The target is an SCP2 domain-containing protein from Comamonadaceae, and the sequence used here may be a single domain of it. The site is a mostly helical patch near the end of that sequence, where aromatic and aliphatic side chains lie among polar and charged ones.

Target sequence: MSSHTTHTSLAERFASLAPHVNANACLVHRGRALTADLVIVVGTARFLLRIHQGEVVEVTQRFALFHPCALFVQGTAKAWERLWEKVPPPGWHDLFALHKRGEMVIEGDTRLLFSHLQYLKDVLEMPRHVPADA

The starting design, an 82-residue minibinder: GDDEFAREAAREMVEIIDDLDEDNRYAILKYLVEFAHEFGIYDEVVEIARSNGDFKSYFDEYYEDIADEYDREAVEAFREAI

Predicted starting complex, target first:
């Protein structure tokens, strides 16, 4: 088994999201009215993303199968890989482009999604701005 | 894509726009233009936008910023339609 060039797999990049979001004071402030649990699926890895007043307070794959969540966002591995490129190709550049391609499913409280759209986009796109082991 | 998702999204965005802060209102206005063009629901988005009597005023307020970030010709056409 080899783990050298995949030290920062897509799942690992997402799992390490919280410190990068929380270090961005402007981003946390913009999300200050948002407290919610989200389920995010990165390929085959299911994550609970817990947000409290704009801070990401937990990112875990260990949670109850039917844990209540405000939003469910499921993307293929390809979808997240393309989204997190520094310059994503047209049609792969954000959640809605990915949804249009059939590469991402977005379900749940759409009022919450659109009320905090810029914040949620920035959080889910954060790995784009974090080095992937280079 | 899913035209039904895009139509419902457009309705929700226009419904909540009165209650948003400036940053989120700007984002919503930009995405409505994108939804109109990229999801092939232009006429529907225009009609949904016109259902909110304040919508044009919001769009006019942010017009230059939206036109600088998105396809200016598309933004101008949308502005004239609403």
């Amino acid at each position: 088994m080899s783990s050298h060039t995949t030290h920062t797999s897509l799942a690992e990049r997402f799992a390490s999201l919280a410190p990068h979001v929380n270090a961005n004071a402007c981003l946390v402030h913009r999300g200050r009215a948002l407290t919610a649990d989200l389920v995010i699926v990165v390929g085959t890895a299911r994550f609970l993303l817990r947000i409290h007043q704009g801070e990401v307070v937990e990112v875990t794959q260990r949670f109850a199968l039917f844990h209540p969540c405000a939003l469910f966002v499921q993307g293929t591995a390809k979808a997240w890989e393309r989204l997190w490129e520094k310059v994503p190709p047209p049609g792969w550049h954000d959640l809605f482009a990915l949804h249009k391609r059939g590469e991402m499913v977005i379900e749940g409280d759409t009022r919450l999604l659109f009320s905090h759209l810029q914040y949620l986009k920035d959080v889910l796109e954060m790995p784009r701005h974090v080095p992937a082991d280079a | 894509g899913d035209d039904e998702f895009a139509r419902e999204a457009a309705r929700e965005m226009v419904e909540i726009i009165d209650d948003l802060d400036e940053d989120n209102r700007y984002a919503i206005l930009k995405y409505l233009v994108e939804f109109a063009h990229e999801f092939g629901i232009y006429d529907e988005v225009v009609e949904i936008a016109r259902s909110n009597g304040d919508f044009k005023s919001y769009f006019d307020e942010y017009y230059e910023d939206i036109a600088d970030e998105y396809d200016r010709e598309a933004v101008e056409a949308f502005r004239e339609a609403i």

The binder presents its first two helices to the site, covering the target's Phe96 and Phe114 and reaching its Lys100, Arg111 and Lys121. Every structure here is predicted, and every verdict on binding is computed from those structures rather than measured. Each step makes one or two swaps in the parent, meaning the best design so far. Swaps always refer to binder residues.

Step 1. What does Leu20Gln, in the loop between the binder's first two helices, do to binding?

Prediction: The swap is computed to be about neutral. Leu20 rests against the target's Ser115, whereas glutamine only grazes Ser115 and Phe114. The binder's Asn24 gains hydrogen bonds to the target backbone at Phe114, Leu117 and Gln118, but its Ile28 leaves Phe114 and its Tyr31 loses a hydrogen bond to Lys121. These gains and losses may cancel, and the parent is kept.

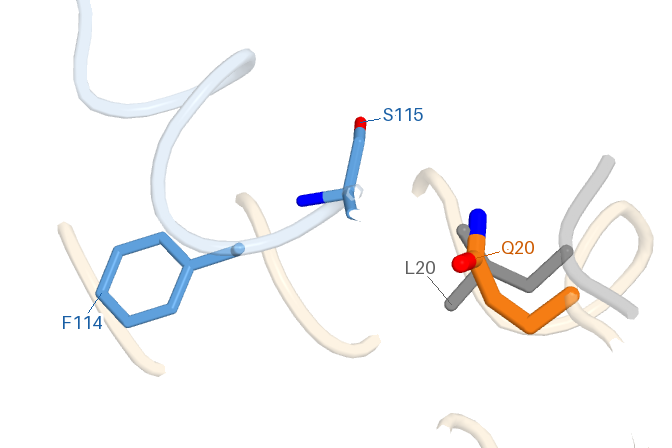
Leu20Gln beside the target's Phe114 and Ser115, with the old side chain in gray, the new one in orange and target residues in blue. Dashes in these pictures mark polar contacts in a single prediction; some don't hold up in repeat predictions, and the text doesn't count them.

Step 2. How does the design fare with Glu15Tyr in the first helix?

Prediction: Binding is expected to stay much the same. Glu15 only brushes the target's Arg111, and tyrosine settles against it. Aromatic rings often pair well with arginine, but the closer contact may simply make up for the lost negative charge. Glu15 stays.

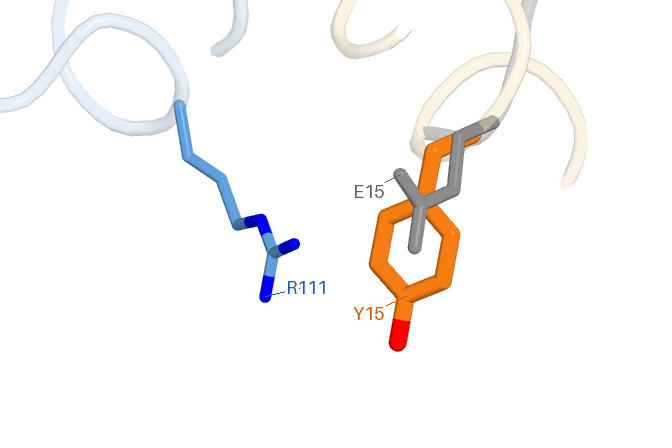
Glu15Tyr next to the target's Arg111.

Step 3. What follows when Glu12Tyr in the first helix is combined with Glu38Lys in the second?

Prediction: The pair is predicted to weaken binding greatly, and the binder can no longer be placed reliably. In the parent, Glu12 forms a salt bridge with the target's Arg111 and touches Phe114, while Glu38 makes a backbone hydrogen bond with Lys100. Tyrosine may be too bulky, and the new lysine may repel Lys100. Their effects cannot be separated, and both are dropped.

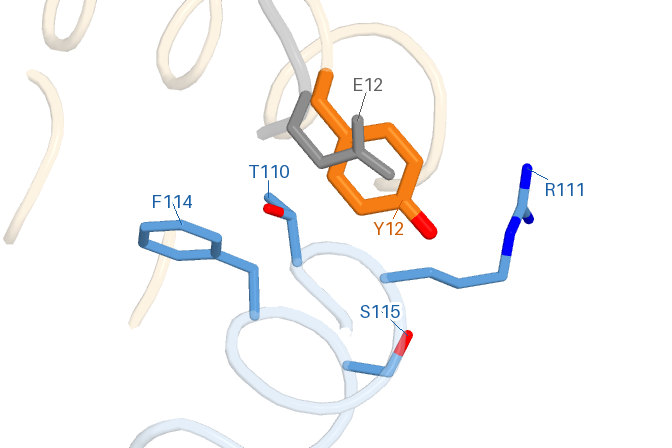
Glu12Tyr among the target's Thr110, Arg111, Phe114 and Ser115.

Step 4. What is the effect of Leu20His in the connecting loop?

Prediction: Predicted binding hardly changes. Histidine gives up leucine's contact with the target's Ser115 and finds no lasting partner. As with glutamine, the binder's Asn24 gains backbone hydrogen bonds, while the Ile28 contact with Phe114 and the Tyr31 bond to Lys121 are lost. Its Glu12 also rests less closely against Arg111. Leucine seems dispensable here, but the parent stands.

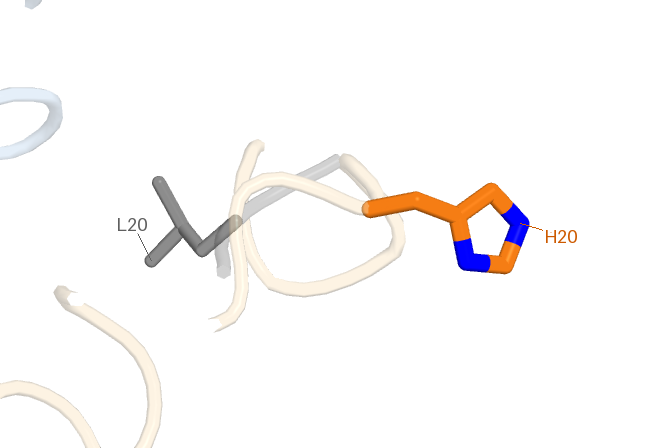
Leu20His, with the old binder laid onto the new pose and no target residue near enough to be drawn.

Step 5. Does Gly1Asn, at the binder's amino terminus, alter binding?

Prediction: No real difference is computed. Gly1 only skims the target's Lys100, and asparagine holds no persistent contact. A chain end is often mobile and probably contributes little in either form, so Gly1 remains.

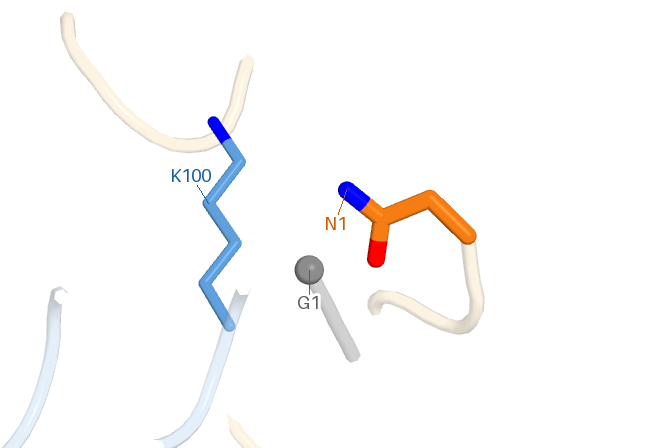
Gly1Asn near the target's Lys100, with the old binder laid onto the new pose.

Step 6. How do Met13Glu in the first helix and Leu20Val in the loop fare together?

Prediction: This is a far poorer predicted binder, with no dependable docking arrangement. Met13 lies against the target's Phe114, and Leu20 against Ser115. Position 20 has tolerated two other side chains, so suspicion falls on the glutamate, which would put a charge against a nonpolar ring. Valine is not tested alone, however, and neither swap is kept.

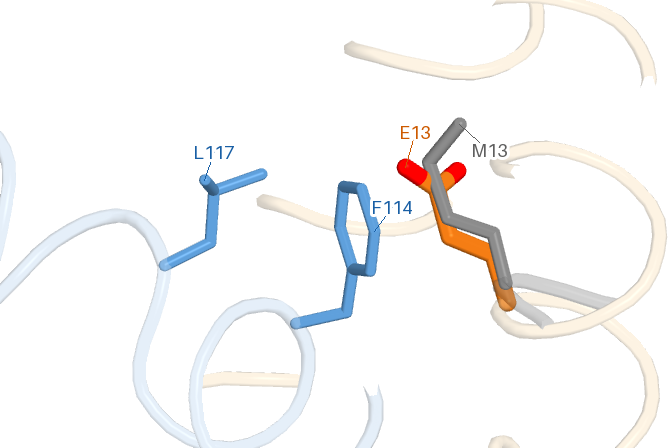
Met13Glu by the target's Phe114 and Leu117.

Step 7. What comes of Ile16Lys in the first helix together with Phe39Leu in the loop after the second?

Prediction: The combination is computed to be strongly unfavorable, leaving the binder's position uncertain. Ile16 touches the target's Arg111, Phe114 and Ser115, so lysine would replace a hydrophobic contact with a positive charge beside arginine. Phe39 leans on the target's Lys100, and leucine offers a smaller surface. Either swap could be responsible, and the parent is retained.

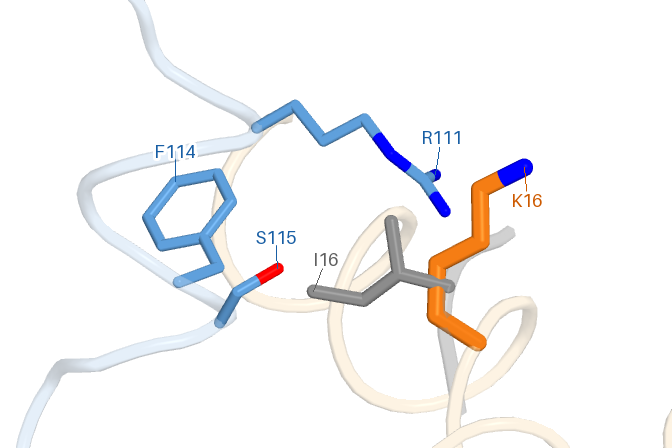
Ile16Lys facing the target's Arg111, Phe114 and Ser115.

Step 8. What happens with Phe35Pro in the second helix?

Prediction: The swap is expected to hurt badly, and no trustworthy pose emerges. Phe35 meets the target's Phe96, one aromatic ring against another. Proline removes that ring and lacks the backbone NH that a helix needs, so it probably harms both the contact and the helix. Phe35 stays.

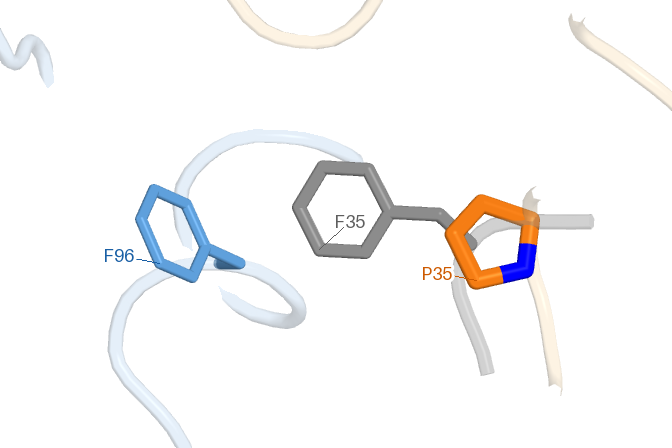
Phe35Pro opposite the target's Phe96.

Step 9. How does binding respond to Glu12Thr in the first helix?

Prediction: It is predicted to strengthen greatly. Threonine gives up glutamate's salt bridge to the target's Arg111 and its contact with Phe114. It still touches Arg111, and now nestles against Thr110 and hydrogen-bonds to it. Elsewhere, the binder's Asp3 bonds to His99, Phe5 reaches Leu113 and Glu8 meets Thr110, although Asn24 loses its bond to the Ser115 backbone.

The shorter side chain plausibly lets the first helix sit closer along its length, which would outweigh an exposed salt bridge. This design becomes the parent.

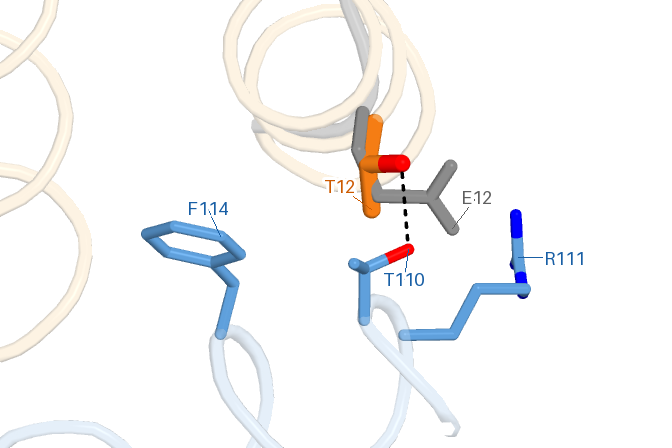
Glu12Thr with the target's Thr110, Arg111 and Phe114.

Step 10. What does Asp23Arg do at the start of the second helix?

Prediction: The variant is about level with the parent in predicted binding. Asp23 just reaches the target's Gln118. Arginine lies against both Gln118 and the target's Arg30, bringing two positive charges together. Repulsion may offset the added contact, and the swap is not adopted.

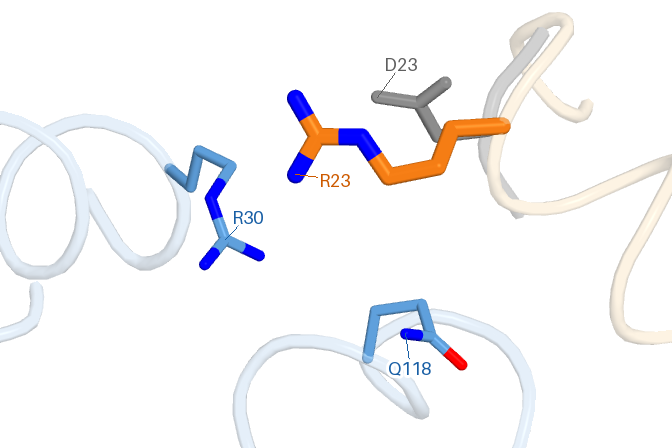
Asp23Arg near the target's Arg30 and Gln118.

Step 11. What is the result of Ala27Leu in the second helix?

Prediction: This is a better predicted binder. Alanine touches the target's Gln118, and leucine keeps that contact while extending to Leu117. The larger side chain probably covers nonpolar surface that alanine cannot reach, and it suits a helix well. Leu27 joins Thr12 in the new parent.

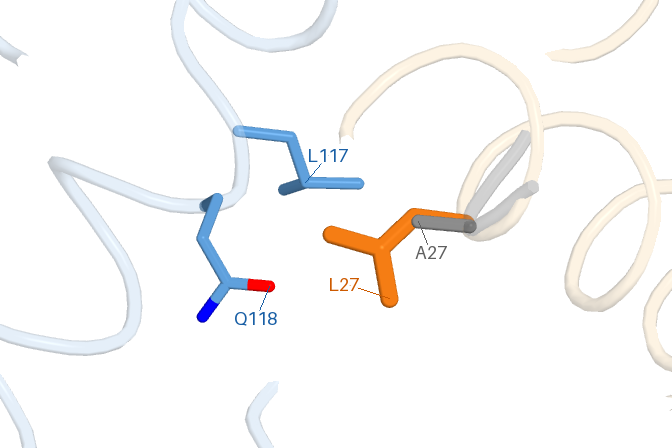
Ala27Leu against the target's Leu117 and Gln118.

Step 12. How does the design respond to Asp3Asn near the amino terminus and Lys30Ala in the second helix?

Prediction: Together they are computed to be unfavorable. Asp3 hydrogen-bonds to the target's His99, but asparagine does not hold on, and the binder's Phe5 loses Leu113. Position 30 has no regular target partner before or after. The loss of aspartate's charged acceptor is the likelier cause, though an indirect effect of Lys30Ala is possible. Both are discarded.

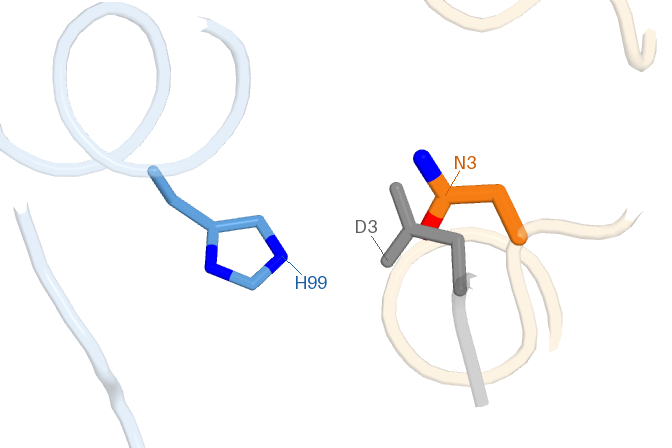
Asp3Asn beside the target's His99.

Step 13. What do Phe39Ala, in the loop after the second helix, and Val46Ile, in the third helix, do together?

Prediction: They are expected to hurt binding. In this parent, Phe39 lies against the target's His99 and Lys100, which alanine cannot reach. The binder's Asp3 also loses its bond to His99, and Phe5 parts from Leu113. Neither residue at position 46 engages the target, which points to the missing ring without proving it responsible. The parent stays.

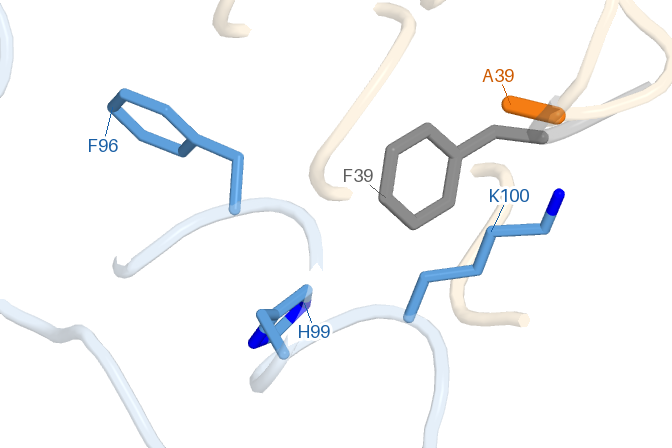
Phe39Ala near the target's Phe96, His99 and Lys100.

Step 14. What is the effect of Phe39Pro in that same loop?

Prediction: Binding is predicted to weaken sharply. Proline loses the contacts with the target's His99 and Lys100, the binder's Asp3 releases His99, and Phe5 leaves both Ile106 and Leu113. New contacts from Thr12 to Phe114, Asn24 to the Ser115 backbone and Leu27 to Lys121 do not compensate. The ring seems to steady this end of the interface, and proline may distort the loop as well. Phe39 is kept.

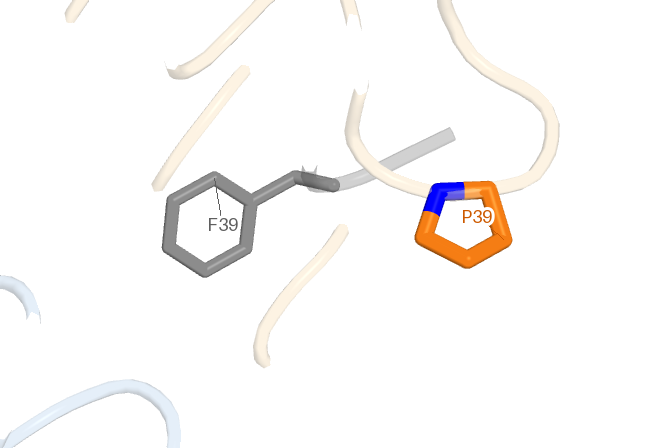
Phe39Pro, with the old binder laid onto the new pose and no target residue within drawing range.

Step 15. How do Ala9Ser in the first helix and Ile28Ala in the second affect binding?

Prediction: The pair is computed to be favorable. Ala9 and Ile28 both touch the target's Phe114. Serine keeps its contact, while the alanine at 28 falls out of reach. The binder's Asp3 settles against His99 and Asn24 regains its bond to the Ser115 backbone, although Ile16 leaves Ser115.

Less bulk near Phe114 may let the helices reseat, but the contacts do not clearly explain the gain, and neither swap can be credited alone. Both pass into the new parent.

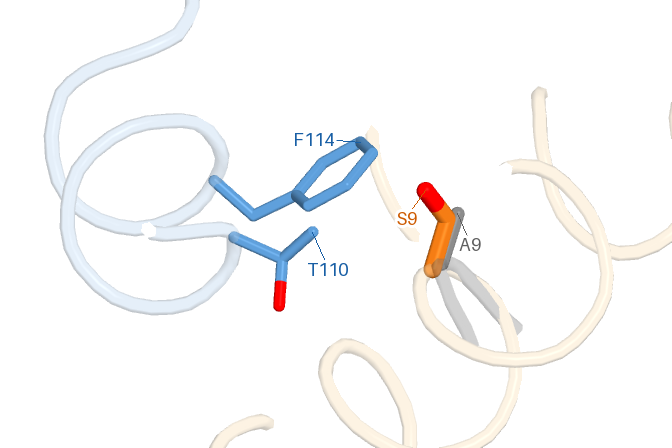
Ala9Ser by the target's Thr110 and Phe114.

Step 16. What does Phe35Asn do in the second helix?

Prediction: It gives a much poorer predicted binder. The small, polar asparagine loses contact with the target's Phe96. The binder's Asp3 rests less closely on His99 and Leu20 leaves Ser115, and moving Glu34 away from the like-charged Asp94 does not make up for this. Asparagine and proline both remove the ring, which suggests that hydrophobic cover for Phe96 matters in itself. The swap is dropped.

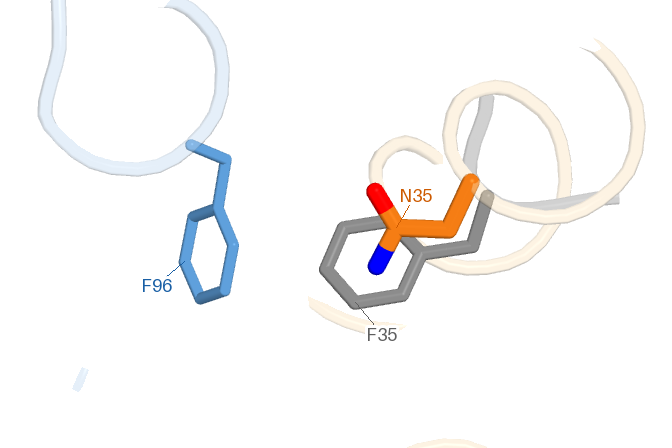
Phe35Asn across from the target's Phe96.

Step 17. How does Tyr31Val, also in the second helix, fare?

Prediction: The swap is predicted to weaken binding. Tyr31 hydrogen-bonds to the target's Asp94 and Lys121 and lies against Asp94, Phe96 and Leu117. Valine keeps only Phe96. Tyrosine apparently suits this mixed surface because its ring covers the nonpolar part while its hydroxyl reaches the charged rim. Tyr31 remains.

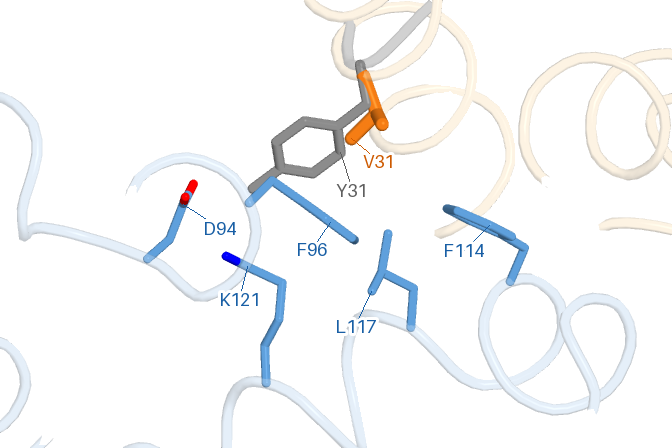
Tyr31Val among the target's Asp94, Phe96, Phe114, Leu117 and Lys121.

Step 18. What follows from Glu8Arg in the first helix?

Prediction: The charge reversal is computed to make little difference. Both side chains rest on the target's Thr110, and arginine adds a hydrogen bond to the backbone of Gly108. An exposed bond from a flexible side chain may gain little over bonding to water. The parent keeps Glu8.

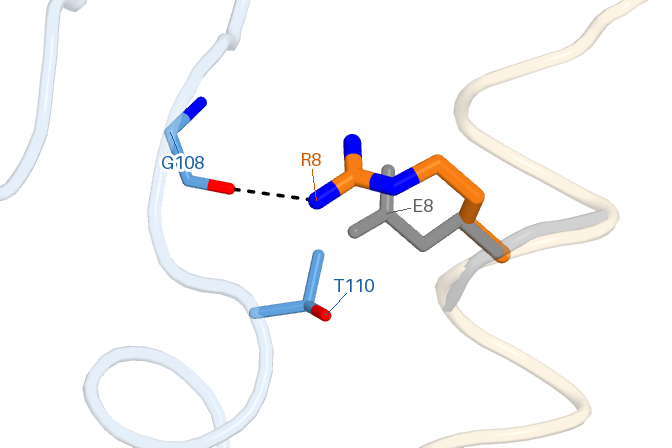
Glu8Arg near the target's Gly108 and Thr110.

Step 19. What happens when Thr12Asn in the first helix accompanies Glu38Phe in the second?

Prediction: The two swaps together are expected to hurt. Asparagine keeps the hydrogen bond to the target's Thr110 and the contact with Arg111, but loses threonine's snug fit against Thr110. Glu38 forms a salt bridge with Lys100 in this parent, whereas phenylalanine offers only a backbone hydrogen bond. The binder's Phe5 gains Thr110, but Glu8 leaves it and Asp3 loosens against His99. Either swap could account for the decline, and neither is kept.

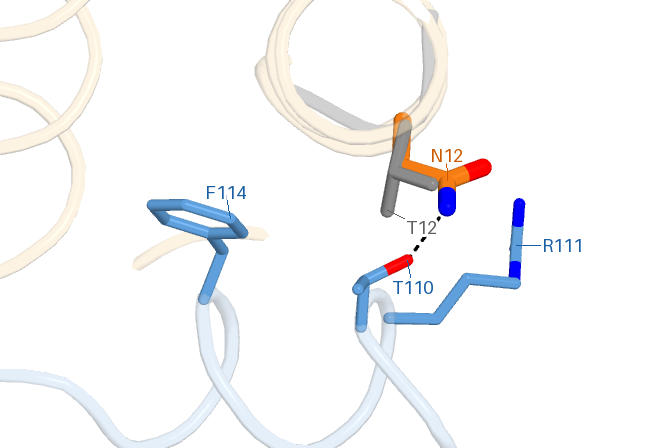
Thr12Asn beside the target's Thr110, Arg111 and Phe114.

The best design overall is the one from step 15, which carries Ala9Ser, Glu12Thr, Ala27Leu and Ile28Ala. It is a far better predicted binder than the starting design, and its interface is modelled with confidence.

Final sequence: GDDEFARESARTMVEIIDDLDEDNRYLALKYLVEFAHEFGIYDEVVEIARSNGDFKSYFDEYYEDIADEYDREAVEAFREAI

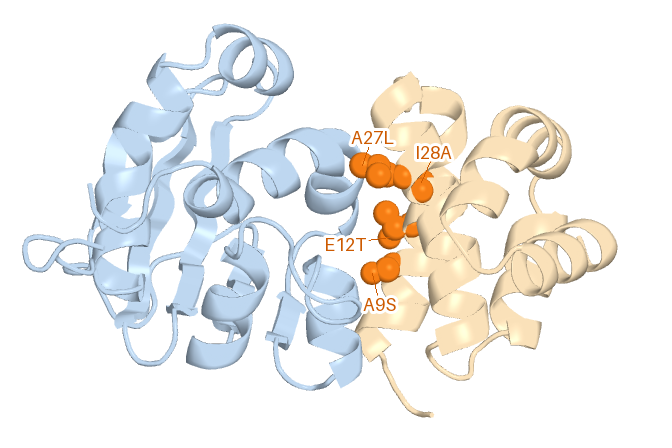
The whole final complex, with the target in pale blue, the binder in pale orange and the side chains that differ from the start as orange spheres.

Against this target, the predictions favor hydrophobic cover for the two phenylalanines. The binder's Phe5, Tyr31 and Phe35 gather around the target's Phe96, while its Met13 and Ile16, with the small Ser9, meet Phe114. The clearest preferences are for phenylalanine at 35 and for tyrosine at 31, whose hydroxyl also reaches the target's Asp94 and Lys121. Phenylalanine at 39 suits His99 and Lys100, and leucine at 27 suits Leu117 and Gln118.

Among polar contacts, the predictions favor threonine at binder position 12, where a short side chain can both fit against the target's Thr110 and hydrogen-bond to it. Acids at 3 and 38, facing His99 and Lys100, look worth keeping, and Ser9 with Ala28 is favored as a pair, though all of this evidence comes from combined swaps. Binder positions 1, 8, 15, 20 and 23 tolerate the single swaps tried without a predicted gain.

The predictions argue against proline at 35 or 39, against shrinking the aromatic side chains at 31, 35 and 39 and, less certainly, against charges at 13 or 16 beside the target's Phe114. On this site, they tend to favor close, well-matched packing over an extra contact at the exposed edge.